Edits to a minibinder against a Streptomyces recombinase domain

A tryptophan on a beta strand, its backbone open to pairing with another strand, marked the middle of the site. The target was a resolvase/invertase-type recombinase catalytic domain-containing protein from Streptomyces, and the binder was a 76-residue minibinder. All structures and binding outcomes here were predictions, untested by experiment.

Target sequence: MPTTPPLAFVYDRCATRSHAMLELRLAGCRAYAERQGWEVAGWWVDFGDAALGGERPELGALIGMLGRQVVVRRAFCLVHHWNRFAHDAEGRLTLQRRVAEAGGYSVTTFGESDGSDERAGYARVPTAQAGRQPLG

Starting binder, the first lead: MKEARRKLRKLLEKPEKVTQEALKEAMRGAKEIFVFAHLEDGGKIRIRFISESRELASTVVSAEQAKKIIAQLEKL

The first design changed arginine 48 to aspartate on the binder's second strand, where the arginine had formed a salt bridge with target Glu58. Assessment of the edit suggested poorer predicted binding, and it was dropped. Asp48 put a negative charge near Glu58, probably turning attraction into repulsion.

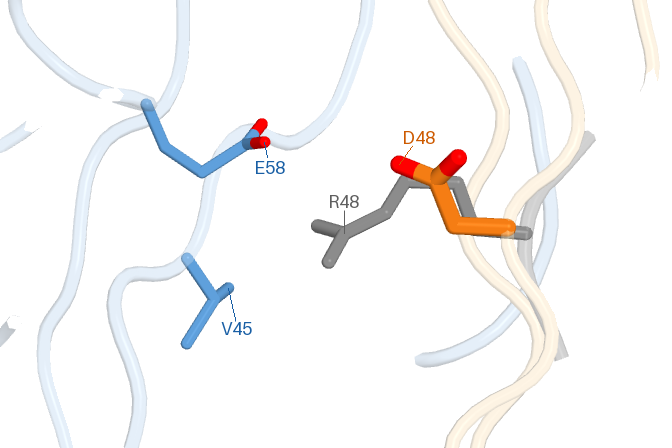
Arginine 48 to aspartate, with the old side chain gray, the new one orange, and target Val45 and Glu58 blue. Dashes in these pictures mark polar contacts in a single prediction; only those that persist from model to model count as bonds in the text.

On the binder's first strand, histidine 38 to glutamate replaced a ring that lay against target Gly42, Trp43 and Trp44. In this variant the predicted hold on the target was far weaker, and the start remained the lead. No reliable bound arrangement emerged. A negative charge may have been unwelcome so near target Glu58.

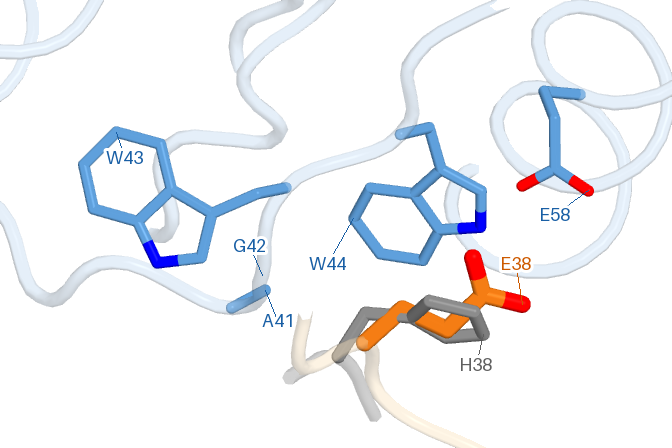
Histidine 38 to glutamate, laid onto the earlier pose beside target Trp43, Trp44 and Glu58.

Alanine 37 to valine altered a first-strand residue that paired, backbone to backbone, with target Trp43. The edit seemed to help predicted binding, and this design became the current lead. Val37 kept the same hydrogen bond, so its own contacts did not explain the gain, though nearby ones shifted. Valine's preference for strands may have contributed.

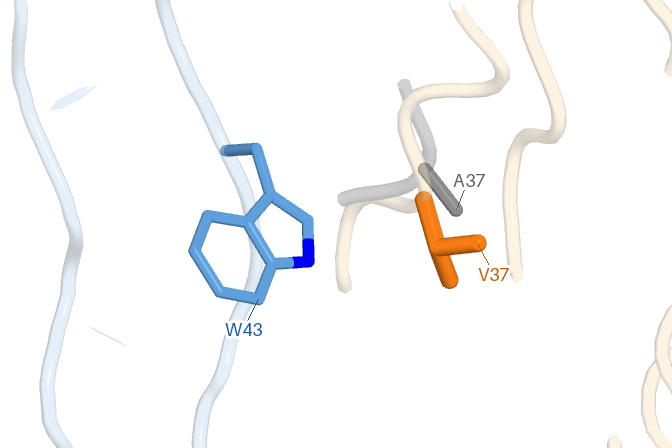
Alanine 37 to valine beside target Trp43.

The next design changed histidine 38 to tryptophan. In the current lead, the histidine hydrogen-bonded to target Trp44 and the backbone of Trp43. The variant was predicted to be a far weaker binder and was set aside. It could not be placed on the target with confidence, perhaps because the double ring was too bulky.

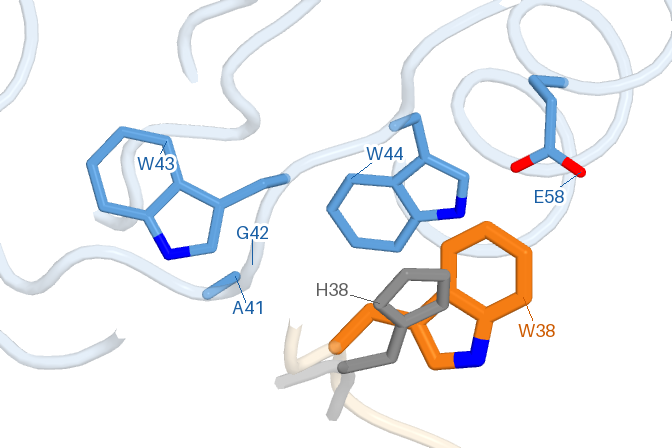
Histidine 38 to tryptophan, with target Gly42, Trp43 and Trp44.

Serine 53 to asparagine edited a binder loop residue that hydrogen-bonded to target His19 and touched Phe47. For this edit, computed binding was about steady, and serine stayed. Asn53 kept both contacts and bonded to the backbone of target Thr16. The binder shifted, gaining and losing contacts elsewhere in ways that may have cancelled out.

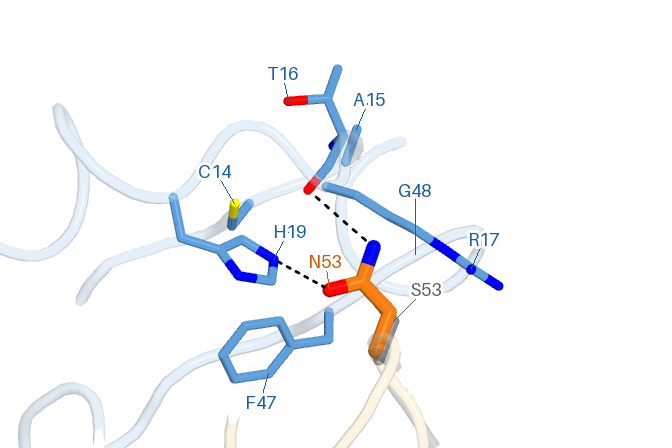
Serine 53 to asparagine near target Thr16, His19 and Phe47.

Phenylalanine 34 to arginine replaced a first-strand ring that rested on target His19, Leu22, Glu23 and Leu26. The mutant was expected to bind more avidly than the current lead and took its place. Arg34 formed a salt bridge with Glu23 on the target's helix, while binder Phe36 picked up the contact with Leu22. A positive charge probably suited this acidic spot better than an aromatic ring.

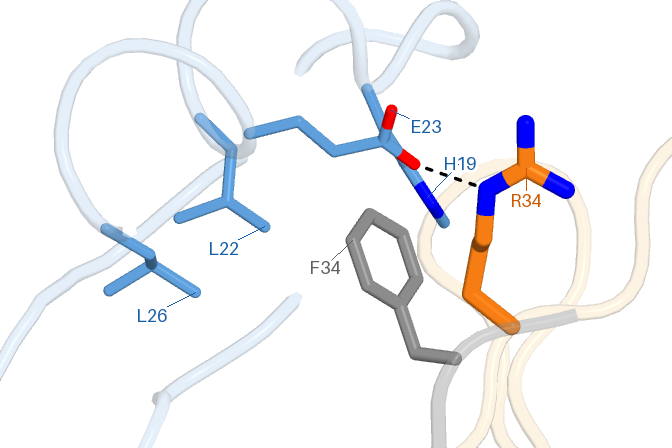
Phenylalanine 34 to arginine, with target His19, Leu22, Glu23 and Leu26.

Arginine 48 to phenylalanine came next. Besides pairing with target Glu58, the arginine touched Phe47 and hydrogen-bonded to the backbone of Val45. Modelling suggested much poorer binding, and the edit was discarded. The variant had no dependable placement on the target, plausibly because phenylalanine could supply neither the charge nor the hydrogen bond.

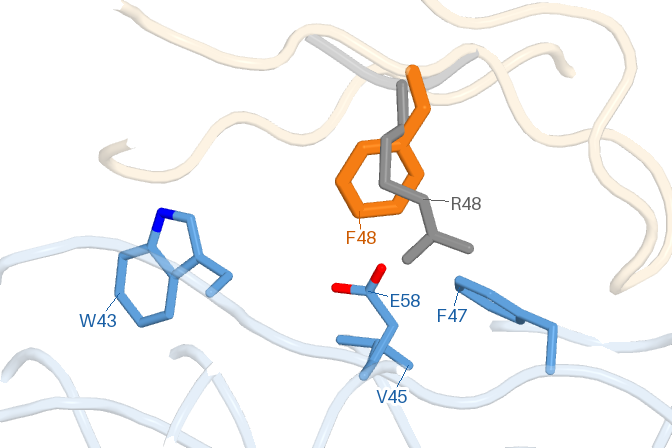
Arginine 48 to phenylalanine among target Val45, Phe47 and Glu58.

In the binder's loop, glutamate 52 to tryptophan changed a residue that leaned on target Arg17. The binder's modelled hold was far weaker in this variant, so glutamate was kept. Trp52 still touched Arg17, but binder Phe36 lost target Leu22, and binder His38 lost target Gly42 and Glu58. Removing a negative charge near the arginine, or unsettling the interface with added bulk, could have been responsible.

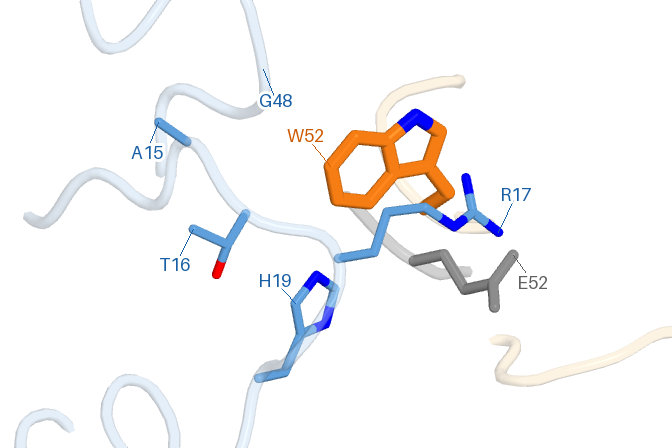
Glutamate 52 to tryptophan beside target Thr16, Arg17 and His19.

Leucine 39 to tryptophan enlarged a first-strand residue that paired with the backbone of target Ala41 and touched Ala41, Trp44 and Met65. The edit appeared to help computed binding and was carried forward. Trp39 kept the pairing, added a hydrogen bond to the Ala41 backbone, and lay against target Leu7, Ala41, Met65 and Gln69. The larger ring probably filled this mostly nonpolar space between strand and helix more completely.

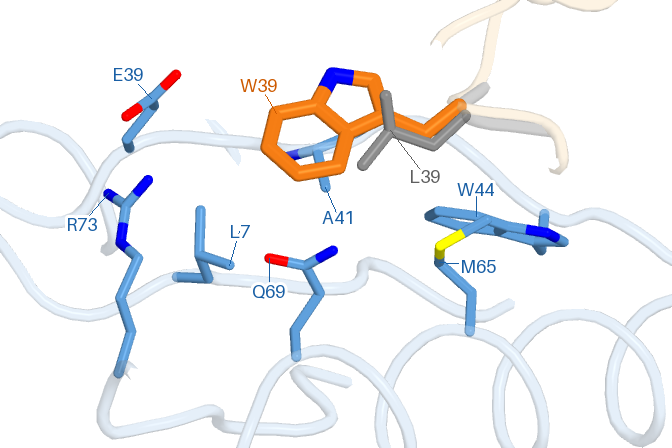
Leucine 39 to tryptophan among target Leu7, Ala41, Met65 and Gln69.

Valine 37 to alanine restored the binder's original residue opposite the backbone of target Trp43. In predicted binding the variant was little different from the current lead, which kept valine. Ala37 made the same backbone bond. Valine's earlier advantage may have mattered less with Arg34 and Trp39 in the binder.

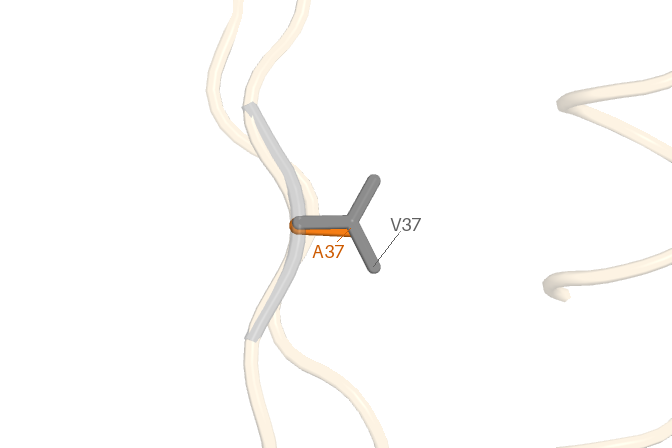
Valine 37 to alanine, with no target residue close enough to draw.

Histidine 38 to valine replaced a binder side chain that now touched target Gly42, Trp43 and Trp44 and hydrogen-bonded to Trp44 and Glu58. For this edit, predicted binding was far lower, and histidine stayed. No trustworthy complex was obtained. Valine, short and branched next to the backbone, may have been the wrong shape to lie along Trp44.

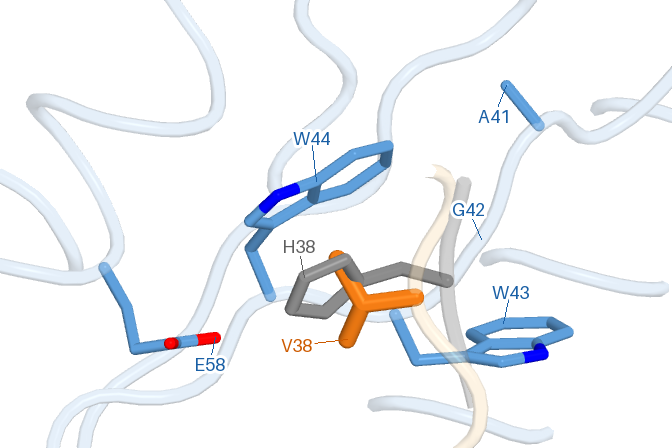
Histidine 38 to valine, overlaid on the earlier pose with target Gly42, Trp44 and Glu58.

Histidine 38 to methionine put a flexible chain in place of the same ring and its hydrogen bonds. The mutant was expected to bind about as well as the current lead and was not adopted. Met38 touched target Gly42 and Trp44, while binder Arg46 gained a salt bridge to target Glu58. That packing, perhaps aided by the new bridge, seemed to make up for the lost bonds.

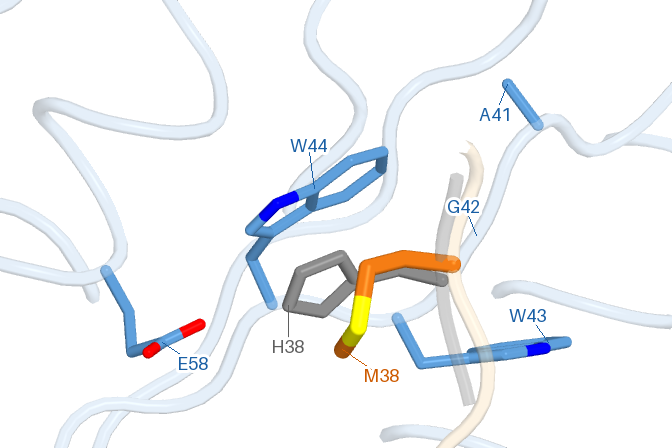
Histidine 38 to methionine near target Gly42, Trp44 and Glu58.

Arginine 34 to lysine changed the binder residue that touched target His19 and paired with Glu23. Evaluation suggested essentially unchanged predicted binding, and arginine was retained. Lys34 lost the His19 contact but kept the salt bridge, implying that the positive charge was what mattered here.

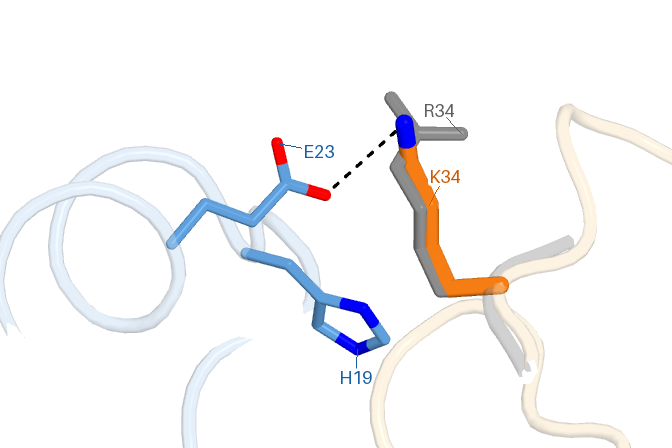
Arginine 34 to lysine, with target His19 and Glu23.

Aspartate 41 to glutamate lengthened a first-strand side chain that formed a salt bridge with target Arg68. The variant's computed hold on the target was about the same, and aspartate stayed. Glu41 preserved the bridge and also lay against Arg68, whose flexible side chain could probably accommodate either length.

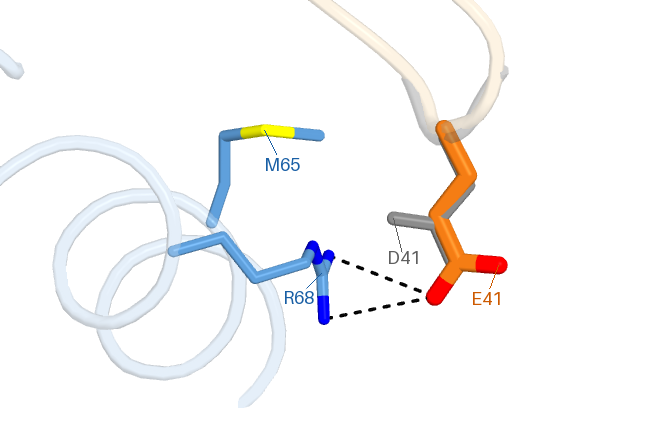
Aspartate 41 to glutamate beside target Met65 and Arg68.

Histidine 38 to asparagine placed a small amide where the binder's ring had bonded to target Trp44 and Glu58. The edit seemed not to matter for predicted binding, and the current lead stood. Like methionine, Asn38 touched target Gly42 and Trp44, and binder Arg46 again paired with Glu58. Taken together, the variants at this position suggested a need for an uncharged, medium-sized side chain with no branch next to the backbone.

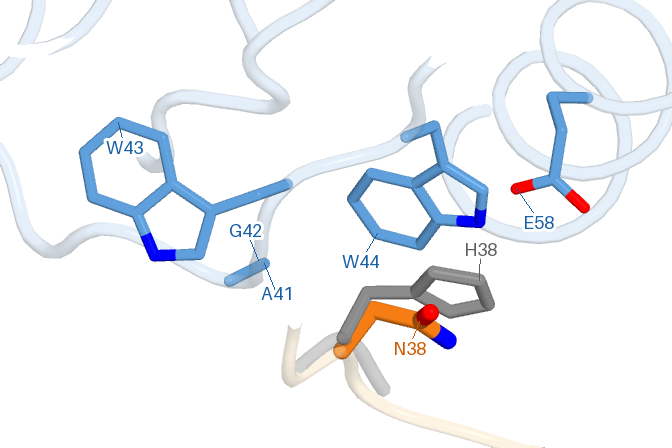
Histidine 38 to asparagine, with target Gly42, Trp44 and Glu58.

Serine 53 to threonine added a methyl group in the binder's loop. The serine touched target Phe47 and hydrogen-bonded to His19 and the backbones of Cys14 and Thr16. The variant was predicted to bind much like the current lead, so serine remained. Thr53 lost those bonds and instead rested on target Thr16, Arg17 and Gly48, while the backbone of binder Glu52 bonded to His19. The exchange was apparently even.

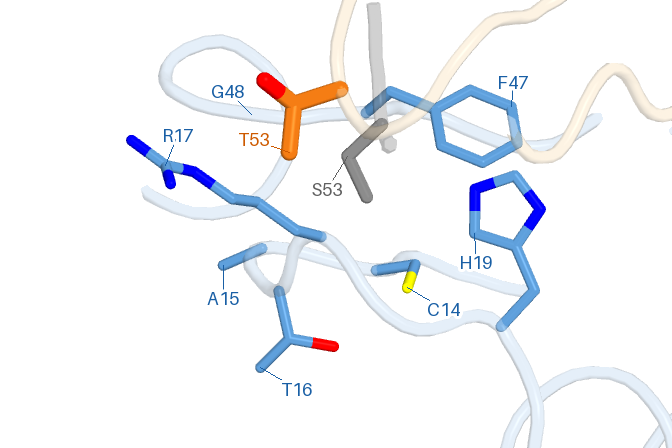
Serine 53 to threonine among target Cys14, Thr16, Arg17 and Gly48.

Aspartate 41 to leucine put a nonpolar side chain where the binder had paired with target Arg68. For this edit, computed binding was far lower, and it was dropped. Leu41 touched Arg68 but could form no salt bridge. Since glutamate had been tolerated, the lost charge was the likely cause.

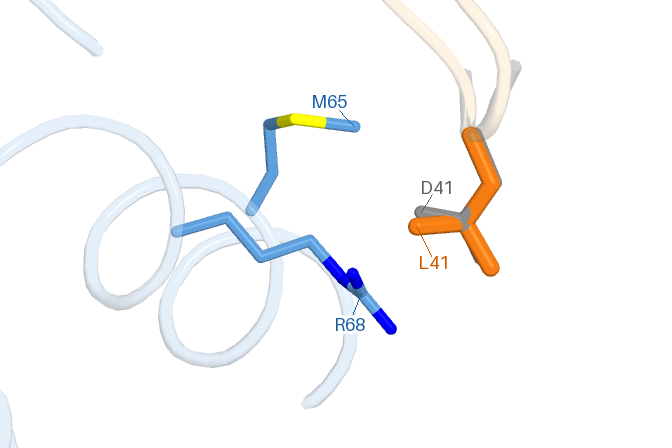
Aspartate 41 to leucine near target Met65 and Arg68.

The best design overall combined alanine 37 to valine, phenylalanine 34 to arginine and leucine 39 to tryptophan. It was predicted to bind far better than the start, and its interface was modelled with confidence.

Final binder: MKEARRKLRKLLEKPEKVTQEALKEAMRGAKEIRVFVHWEDGGKIRIRFISESRELASTVVSAEQAKKIIAQLEKL

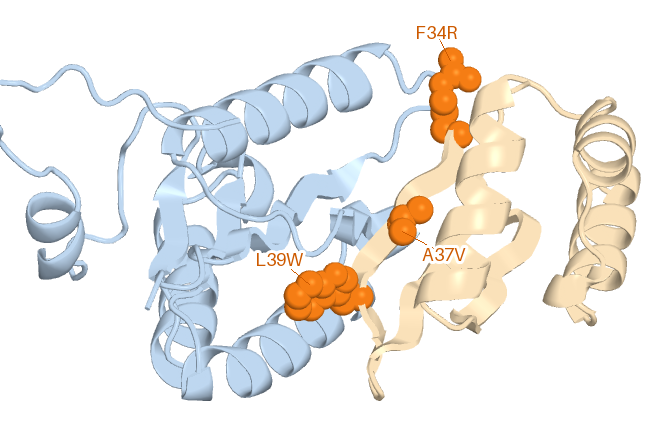
The final complex, with the target pale blue, the binder pale orange, and binder Arg34, Val37 and Trp39 as orange spheres.

The predictions favored a binder strand paired through positions 37 and 39 with the backbones of target Trp43 and Ala41, with a large aromatic side chain at 39 reaching toward target Leu7 and Met65. Around it they favored complementary charges: arginine or lysine at 34 for target Glu23, aspartate or glutamate at 41 for target Arg68, and arginine at 48 for target Glu58. Binder Phe36 and Ile50 covered nonpolar surface around target Phe47, though neither was varied.

Binder position 38 accepted histidine, methionine or asparagine, position 53 accepted each small polar residue tried, and position 37 took valine or alanine in the final setting. The predictions argued against glutamate, tryptophan or valine at 38, against giving up the charge at 41 or 48, and against tryptophan in place of glutamate at 52.